A lone tryptophan sits among the leucines, prolines and arginines of a mostly helical site on N-acyl homoserine lactonase, the target of this 94-residue minibinder. Every structure and outcome here comes from computed predictions of the interface, not from measured affinities.

Target: MRLHSTTTGSGEFHVGLIHGLGGASATWQPLIDRMLATGRYTVTTLDLRGHGESDRAPSYTLTELADDVVESLPRGLHSVVGHSLGGAVLVRAVARLHPDHAIYLDPGFGLTLPTSGLAGRAFWALPPVSLGVMGLLQSRRSRAIRAAYGPSIRDALKKAQQQFDAKMAVGVFREVAFHPIAIAPPEAPSTIVLSDESPAVLPDSMATALEREGWQIRRLAGIHHDMHLEDPDRTFEAVADVL

Starting binder: MKKLTAELSNKEEKDKFIKELSEYLSKKYSKEFVEAIKPLISAAFAVLKDIDEEEREFLNKFFSLSYEDDESPFKKGMKIYIEDGKKILEMELN

The predicted pose of the binder on its target:
């Protein structure tokens, strides 16, 4: 499907941004502000299906989300950035998008969730409860961090949370948990930026294996999962040479 | 169709909820599976009893979802609502 998109700036380097679960185009604004301040970038953001101003859909597989991005982003962009779910989408679209560089912020490549034995059976017996309670506990842990956001960003996050179709959450978490990405060379020059919380969405063993296959790994110590919101300056500095 | 309800802060209603859920699951699932579920539901009650209104709205977005796995006993969903100032968990069994 065609996604709602917004393009800002007039710089020569055209960058695409793909948000995570429950996000929207507006949740990129702190990072966009840094990019636009240089005068070097043109920035296109998307709202994934079931998010922001994009239409809801009857189905939300990672393949379908990637097909939407391929339909909605220009090919041959200077770079494309995917955060969390947006990283899981980007890795499935990158070969068709042909960016000069792909950048992944805490990408959802594999979840640290039980998938086998009694623990796996119990966890996946009622996924809305297991994932809902997990999401609640994560939200409580990040409350102090989000309180430091400016009011416009907090309002954008609240709006994005109200707009997103929660129907997709169980399916995409199950898909990544049971079918993590294959360990293989990247299909474009690729950089992964990891927070202190990255093991939840990219186990350390997978990150090490990807590095051996030619993925560039960078770490932002003392930063949590939503690095582009928490510390947009350090996030921008971490990727400025490959944008 | 069977609905189970419990006030989240009421220990007797929680214990009855878990007992009735266990009896329902025992008709289709192994004793081992049912015994593994019981402490998880009890732990969920401990977390849920202290939620605020914003958290209740967040959770209800997930709890109201139909689970599309036809083999799941829980595909009808759940909700947390307010009745006479009390938070009530409702689960609709398949």
């Amino acid at each position: 499907m065609r996604l709602h998109s917004t393009t800002t700036g007039s710089g020569e380097f055209h960058v695409g941004l793909i948000h995570g679960l429950g996000g929207a185009s507006a949740t990129w604004q702190p990072l966009i502000d840094r990019m636009l301040a240089t005068g070097r970038y043109t920035v296109t953001t998307l709202d994934l299906r079931g998010h922001g101003e994009s239409d809801r859909a009857p189905s939300y597989t990672l393949t379908e989300l990637a097909d939407d991005v391929v339909e909605s982003l220009p090919r041959g962009l200077h770079s494309v950035v995917g955060h969390s779910l947006g990283g899981a989408v980007l890795v499935r679209a990158v070969a068709r998008l042909h960016p000069d560089h792909a950048i992944y912020l805490d990408p959802g490549f594999g979840l640290t969730l039980p998938t086998s034995g009694l623990a796996g059976r119990a966890f996946w017996a009622l996924p809305p409860v297991s994932l809902g309670v997990m999401g609640l506990l994560q939200s409580r842990r990040s409350r102090a961090i989000r309180a430091a956001y400016g009011p416009s960003i907090r309002d954008a996050l609240k709006k994005a949370q109200q707009q997103f179709d929660a129907k997709m959450a169980v399916g995409v978490f199950r898909e990544v948990a049971f079918h993590p990405i294959a360990i293989a060379p990247p299909e474009a020059p690729s950089t992964i930026v990891l927070s202190d919380e990255s093991p939840a969405v990219l186990p350390d063993s997978m990150a090490t294996a990807l590095e051996r296959e030619g993925w560039q790994i960078r770490r932002l110590a003392g930063i949590h999962h939503d690095m582009h919101l928490e510390d947009p300056d350090r996030t921008f500095e971490a990727v400025a040479d490959v944008l | 169709m069977k609905k189970l309800t419990a006030e989240l802060s009421n220990k007797e209603e929680k214990d009855k909820f878990i007992k009735e859920l266990s009896e329902y699951l025992s008709k289709k699932y192994s004793k081992e599976f049912v015994e593994a579920i019981k402490p998880l539901i009890s732990a969920a009650f401990a977390v849920l009893k202290d939620i605020d209104e914003e958290e209740r709205e967040f959770l209800n977005k997930f709890f109201s979802l139909s689970y599309e796995d036809d083999e799941s006993p829980f595909k009808k969903g759940m909700k947390i609502y307010i009745e006479d100032g009390k938070k009530i968990l409702e689960m609709e069994l398949n």

Residues numbered up to 94 below are the binder's, and higher numbers are the target's. Each design is compared with the working design, initially the starting binder, and its edits are discarded unless stated otherwise.

What follows from leucine in place of Ala36, lysine in place of Ile51 and tryptophan in place of Glu55? Ala36 touches Leu118, Ile51 grazes Leu136 and Arg140, and Glu55 lies against Leu136 while forming salt bridges with Arg140 and Arg143.

Prediction: The modelled interaction gets far weaker, and no reliable bound structure emerges. Removing an acid and adding a base beside the target's arginines plausibly turns attraction into repulsion.

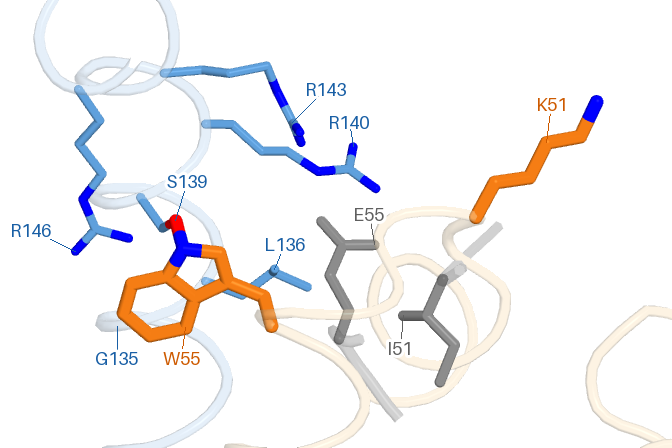
Tryptophan in place of Glu55 and lysine in place of Ile51, with old side chains gray, new ones orange, and target residues including Arg140 and Arg143 blue. Dashes in these pictures mark polar contacts in a single prediction; the text goes by what most predictions agree on, which may be fewer bonds.

How does the binder fare with phenylalanine in place of Lys61, valine in place of Phe63 and isoleucine in place of Phe74? Lys61 hydrogen-bonds to the backbone of Gln161 and Phe164, Phe63 covers Pro128 and Val129, and Phe74 meets Ala125 and Leu126.

Prediction: Predicted affinity falls. Phe61 cannot make the lysine's hydrogen bonds, Val63 keeps only Pro128, and Ile74 only Leu126. These losses may outweigh contacts gained elsewhere.

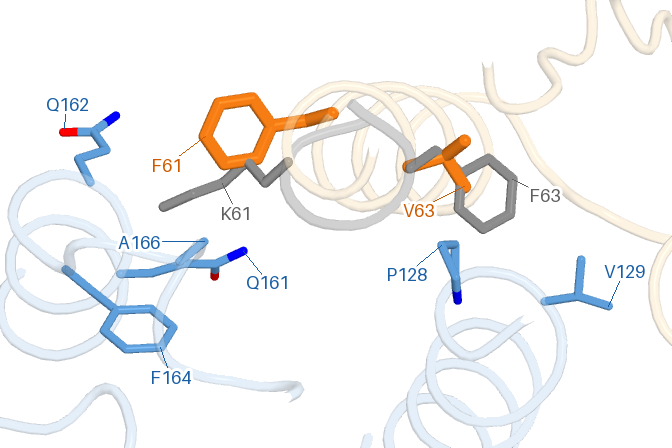
Phenylalanine in place of Lys61 and valine in place of Phe63, near Pro128 and Gln161.

What about glutamate in place of Ser30, alanine in place of Val47 and glutamine in place of Leu65? Ser30 has no steady partner, Val47 skims the helix carrying Arg140, and Leu65 rests on Ala166 and Lys167.

Prediction: Predicted affinity rises, and this becomes the working design. From its loop, Glu30 forms a salt bridge with Arg121, while Ala47's backbone hydrogen-bonds to Arg140 and Gln65 retains Lys167. Engaging the arginines probably helps, though no edit is tested alone.

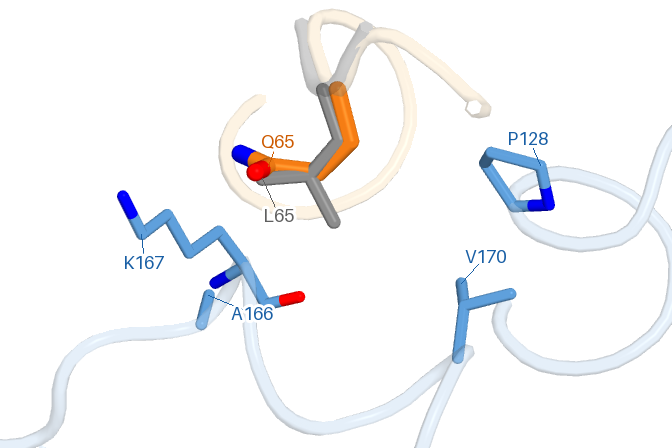
Glutamine in place of Leu65, beside Ala166 and Lys167.

What comes of leucine in place of Phe63, alanine in place of Pro73 and serine in place of Gly77? Phe63, on helix 3, contacts Pro128 and Val129. In the following loop, Pro73 brushes Ala125 and Gly77 has no lasting contact.

Prediction: Predicted affinity holds about level. Leu63 keeps the same partners, and neither new loop residue engages the target. A branched hydrophobic side chain seems able to replace the ring.

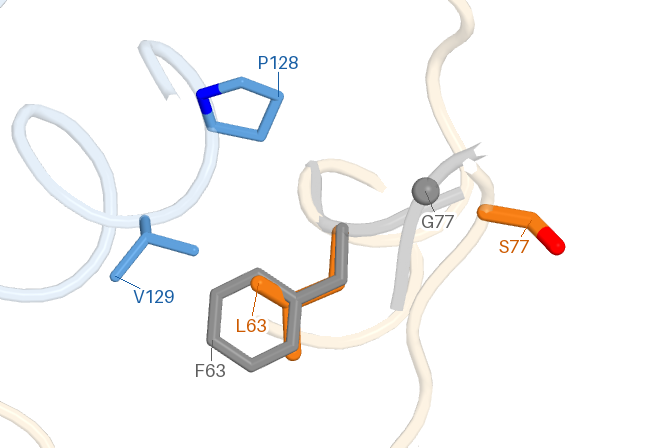
Leucine in place of Phe63 and serine in place of Gly77, with Pro128 and Val129.

What happens with phenylalanine in place of Leu48, asparagine in place of Gln65 and isoleucine in place of Pro73? Leu48 just reaches Leu136, Gln65 leans on Lys167, and Pro73 grazes Ala125.

Prediction: The modelled interaction is essentially unchanged. Phe48 covers Gly132, Val133 and Leu136, and Ile73 meets Leu126, but the shorter Asn65 loses contact. Gains and losses may cancel.

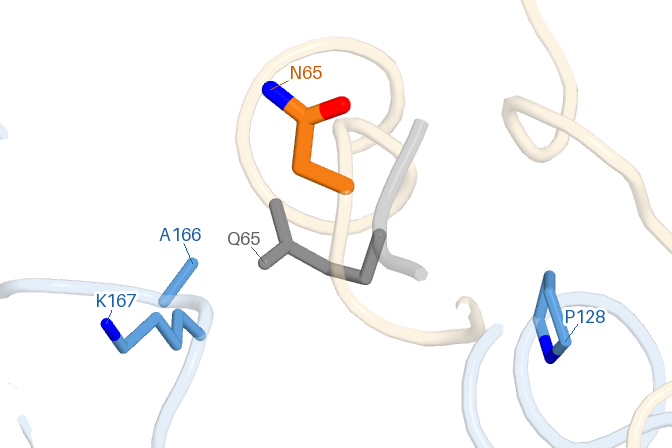
Asparagine in place of Gln65, near Ala166 and Lys167.

How do aspartate in place of Glu32, leucine in place of Ala36 and histidine in place of Phe74 compare? Glu32 and Ala36, on helix 2, touch Leu118, while Phe74 contacts Ala125 and Leu126.

Prediction: The combination is computed to be unfavorable. Leu36 adds Ala122, but Asp32 leaves Leu118 and His74 retains only Leu126. A polar ring may suit that hydrophobic neighbor poorly.

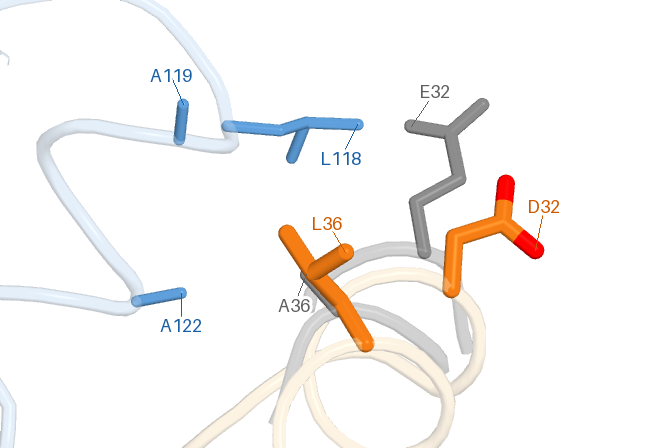
Leucine in place of Ala36 and aspartate in place of Glu32, with Leu118 and Ala122.

What results from tyrosine in place of Leu40, serine in place of Leu59 and leucine in place of Lys61? Leu40 skims Ala122 and Phe123, Leu59 sits against Gly132 and Leu136, and Lys61 touches Ala166 and hydrogen-bonds to Gln161's backbone.

Prediction: Predicted affinity hardly moves. Tyr40 settles onto Ala122 and Phe123, whereas Ser59 and Leu61 make only glancing contact. New packing by Tyr40 and Phe63 may compensate.

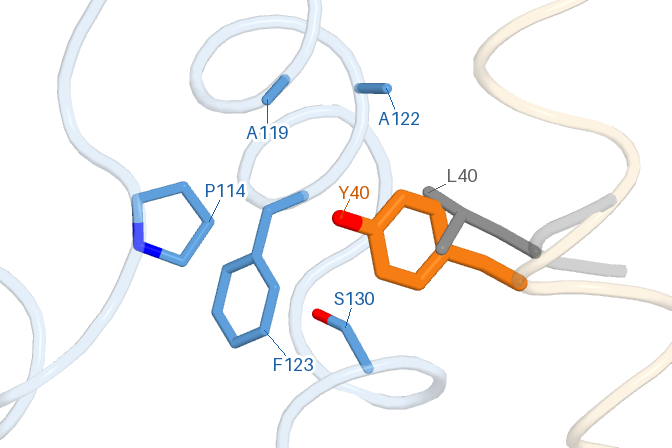
Tyrosine in place of Leu40, beside Ala122 and Phe123.

What is the effect of glutamine in place of Glu30, methionine in place of Ala36 and valine in place of Leu40? Glu30 pairs with Arg121, Ala36 meets Leu118, and Leu40 brushes Ala122 and Phe123.

Prediction: The modelled interaction gets weaker. Met36 keeps Leu118 and Val40 rests on Ala122, but neutral Gln30 disengages. Losing the salt bridge without replacement is one plausible cause.

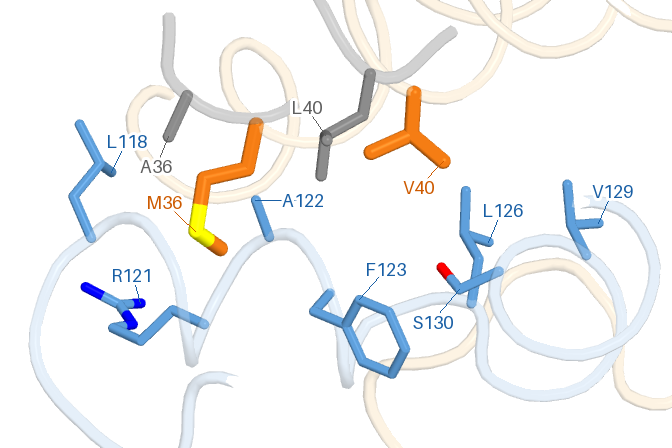
Methionine in place of Ala36 and valine in place of Leu40, near Leu118 and Ala122.

What if the binder carries serine in place of Glu30, valine in place of Ile51 and glutamate in place of Gln65? Glu30 pairs with Arg121, Ile51 lightly touches Leu136 and Arg140, and Gln65 contacts Lys167.

Prediction: Predicted affinity stays much the same. Ser30 lets go of Arg121, but Glu32 takes over the salt bridge, perhaps covering the loss. Val51 remains peripheral, and Glu65 gains hydrogen bonds to the target's backbone while approaching the like-charged Asp165.

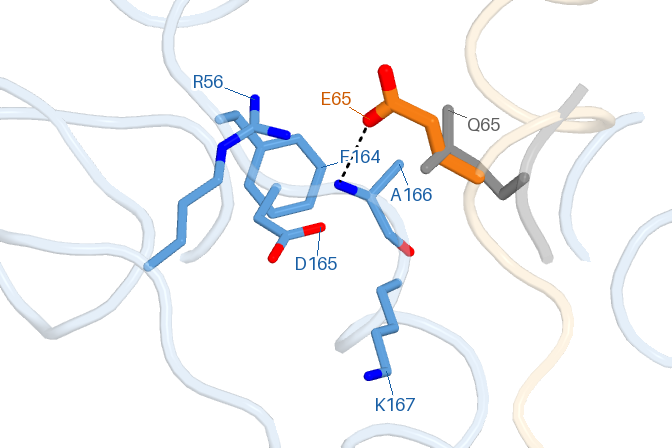
Glutamate in place of Gln65, near Asp165, Ala166 and Lys167, with the old binder overlaid on the new pose.

Where do valine in place of Leu48, arginine in place of Leu59 and tyrosine in place of Phe63 lead? Leu48 grazes Leu136, Leu59 contacts Gly132 and Leu136, and Phe63 covers Pro128 and Val129.

Prediction: The edits are computed to be roughly neutral. Val48 stays marginal and Tyr63 shifts to Gly132. Arg59 lies along Leu136 and hydrogen-bonds to Gly135's backbone, its hydrocarbon stem apparently standing in for leucine.

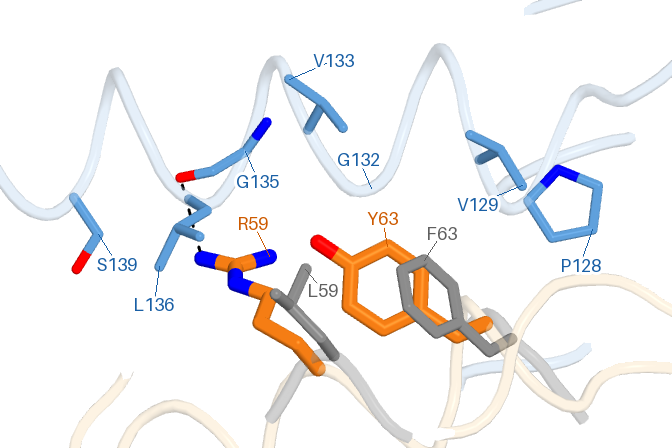
Arginine in place of Leu59 and tyrosine in place of Phe63, with Gly132, Gly135 and Leu136.

What follows from phenylalanine in place of Ile37, isoleucine in place of Ala44 and tryptophan in place of Gln65? Ile37 meets Ala122, Ala44 just reaches Val129 and Val133, and Gln65 touches Lys167.

Prediction: Predicted affinity falls. Phe37 keeps Ala122, Ile44 presses on Val133, and Trp65 adds Pro128, while Phe33 loses Ala125. The extra bulk might disturb the fit, but the contacts give no clear explanation.

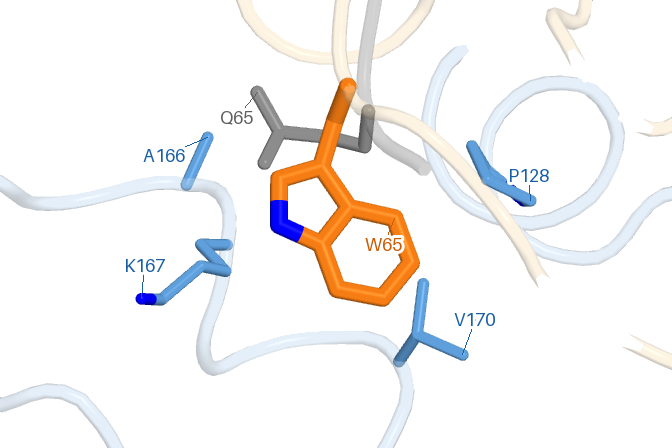
Tryptophan in place of Gln65, beside Pro128 and Lys167.

How about glutamine in place of Lys11, valine in place of Ala36 and tyrosine in place of Leu40? Lys11, on helix 1, has no steady target partner, Ala36 contacts Leu118, and Leu40 skims Ala122 and Phe123.

Prediction: The modelled interaction is about as strong as before. Gln11 stays unengaged, Val36 retains Leu118, and Tyr40 meets Phe123 and hydrogen-bonds to Ser130. That bond may merely repay the cost of displacing water.

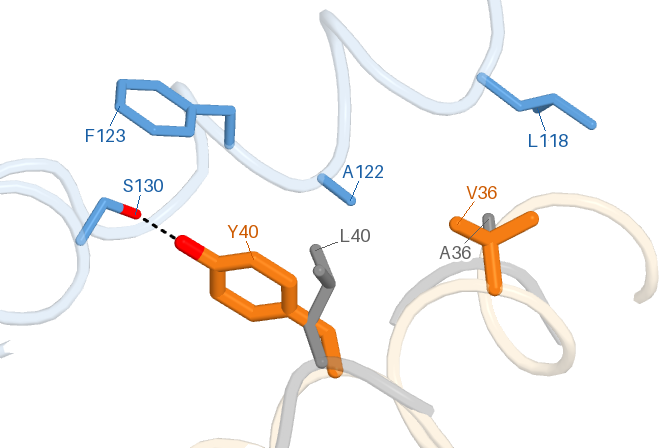
Tyrosine in place of Leu40 and valine in place of Ala36, with Leu118, Phe123 and Ser130.

What does tyrosine do in place of each of Glu32, Phe33 and Phe74? Glu32 touches Leu118, Phe33 lies against Arg121 and Ala125, and Phe74 against Ala125 and Leu126.

Prediction: This design is computed to be unfavorable. Tyr32 adds a hydrogen bond to Arg121, Tyr33 keeps the same neighbors, and Tyr74 holds only Leu126. Hydroxyls may be costly among nonpolar residues, though the contacts leave the cause open.

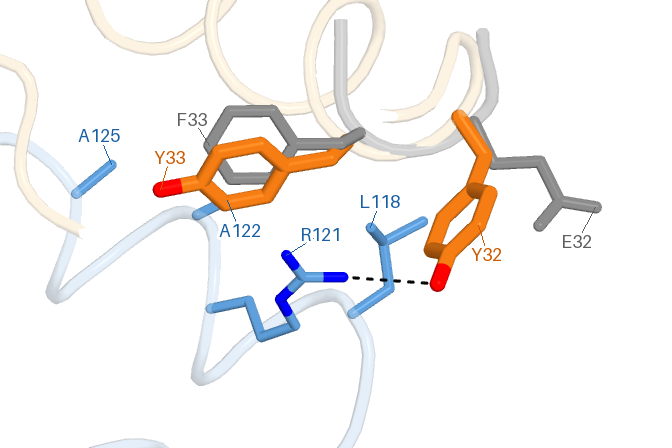
Tyrosines in place of Phe33 and Glu32, near Leu118, Arg121 and Ala125.

What happens with isoleucine in place of Glu55, histidine in place of Phe58 and phenylalanine in place of Pro73? Glu55 touches Leu136 and pairs with Arg140 and Arg143, Phe58 meets Gln161, and Pro73 brushes Ala125.

Prediction: Predicted affinity falls sharply. Ile55 preserves the Leu136 contact without the salt bridges, His58 scarcely reaches Gln161, and Phe73 covers Ala125 and Leu126. The missing negative charge is the likeliest cause.

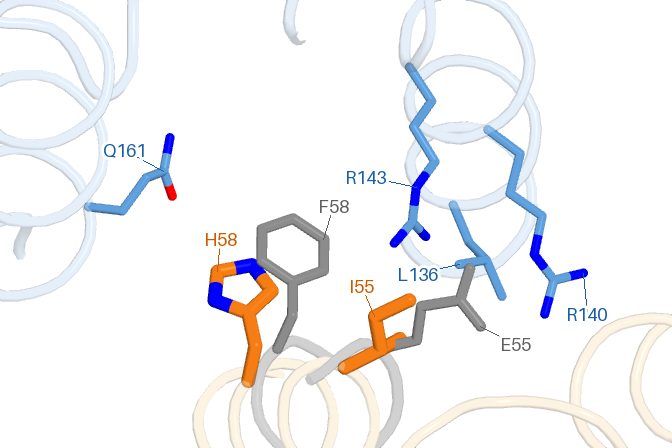
Isoleucine in place of Glu55 and histidine in place of Phe58, with Arg140, Arg143 and Gln161.

What comes of aspartate in place of Ala36, tryptophan in place of Glu55 and isoleucine in place of Ser72? Ala36 contacts Leu118, Glu55 pairs with Arg140 and Arg143, and Ser72 hydrogen-bonds to Ala125's backbone.

Prediction: The modelled interaction gets much weaker, and the binder cannot be placed reliably. Losing Glu55 again looks responsible, although a charge beside Leu118 and the removal of Ser72's hydroxyl could contribute.

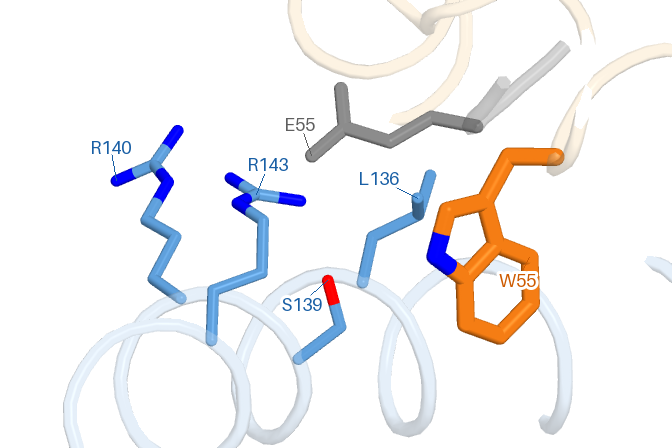
Tryptophan in place of Glu55, near Leu136, Arg140 and Arg143.

How does the binder respond to tyrosine in place of Glu32, valine in place of Leu40 and leucine in place of Met91? Glu32 rests on Leu118, Leu40 grazes Ala122 and Phe123, and Met91 just reaches Leu126 from a strand.

Prediction: Predicted affinity falls. Tyr32 hydrogen-bonds to Arg121, Val40 meets Ala122, and Leu91 loses touch. Tyr32 and Val40 each appeared in an earlier design with lower predicted affinity, so either may be costly, but the contacts do not show why.

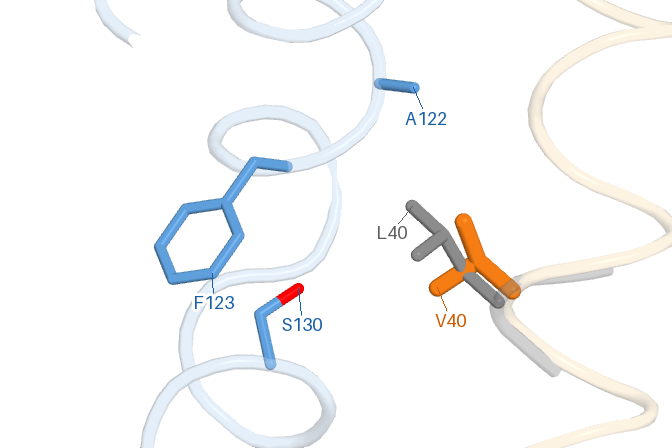
Valine in place of Leu40, beside Ala122 and Phe123.

What results from serine in place of Glu32, tryptophan in place of Phe58 and threonine in place of Lys61? Glu32 contacts Leu118, Phe58 leans on Gln161, and Lys61 touches Ala166 and hydrogen-bonds to Gln161's backbone.

Prediction: Little changes in predicted affinity. Ser32 keeps Leu118, and Trp58 spreads over Gly132, Gly135, Leu136 and Gln161. The broader ring may offset the hydrogen bond that Thr61 lacks.

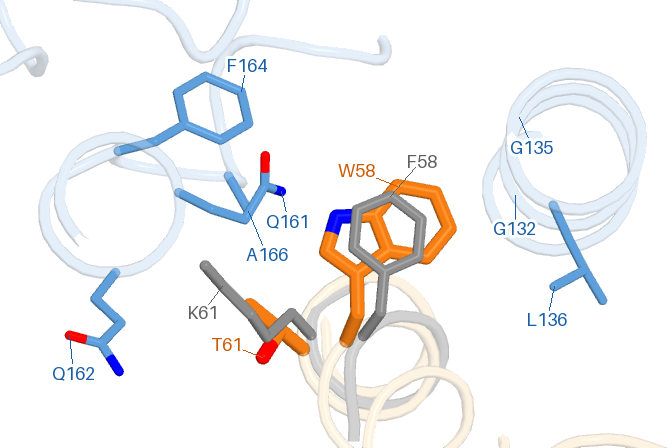
Tryptophan in place of Phe58 and threonine in place of Lys61, with Leu136, Gln161 and Ala166.

What about phenylalanine in place of Pro39, methionine in place of Leu48 and leucine in place of Phe63? Pro39, within helix 2, has no steady target contact, Leu48 brushes Leu136, and Phe63 covers Pro128 and Val129.

Prediction: The modelled interaction gets stronger, and these edits join the working design. Neither Phe39 nor Met48 engages the target, and Leu63 keeps only Val129. Elsewhere, Phe33 gains Leu118, and Phe58 gains Gly135 and Leu136. Leu63 appeared earlier in a neutral design, so removing a helix-bending proline may be what helps, though that edit is not isolated.

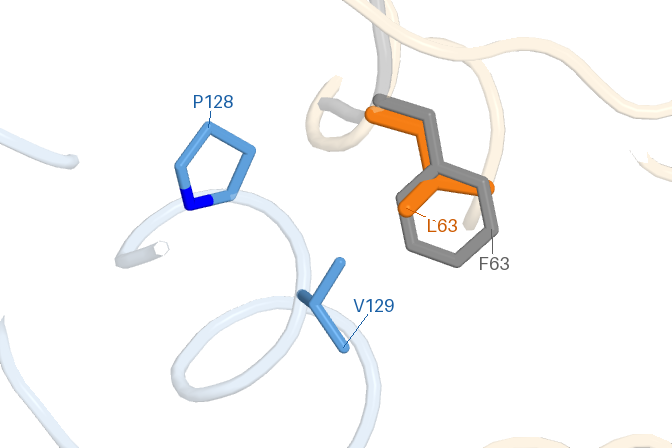
Leucine in place of Phe63, beside Pro128 and Val129.

This last design is the best overall, with a confidently modelled interface and predicted affinity far above the start. It carries forward Glu30, Ala47 and Gln65, together with Phe39, Met48 and Leu63.

Final binder: MKKLTAELSNKEEKDKFIKELSEYLSKKYEKEFVEAIKFLISAAFAAMKDIDEEEREFLNKFLSQSYEDDESPFKKGMKIYIEDGKKILEMELN

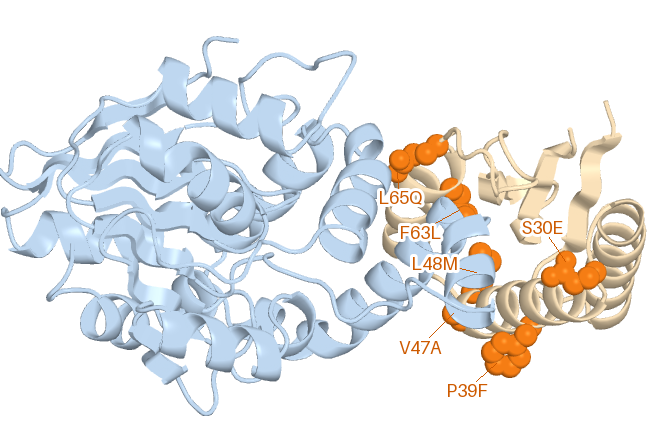
The whole final complex, with the target pale blue, the binder pale orange, and side chains that differ from the start as orange spheres.

The predictions favor a hydrophobic binder face with acids placed to meet the target's arginines, although edits always came in groups and individual roles remain inferences. The clearest preference is glutamate at position 55, facing Arg140 and Arg143. An acid near Arg121 also appears useful, whether Glu30 or Glu32 supplies it. Nonpolar Phe33, Ala36, Ile37 and Phe74 cover the stretch from Leu118 to Leu126, while Phe58, Leu59, Phe62 and Leu63 line the helix from Val129 to Leu136. Tyr67 and Ser72 hydrogen-bond to Ala125's backbone. Position 59 tolerates varied chemistry, and position 63 accepts leucine or an aromatic ring.

Above all, the predictions argue against a hydrophobic replacement for Glu55. Predicted affinity also falls in every design that replaces Phe74 or introduces Tyr32, Val40, or leucine, methionine or aspartate at position 36. Extra bulk or an extra hydrogen bond brings no dependable computed gain.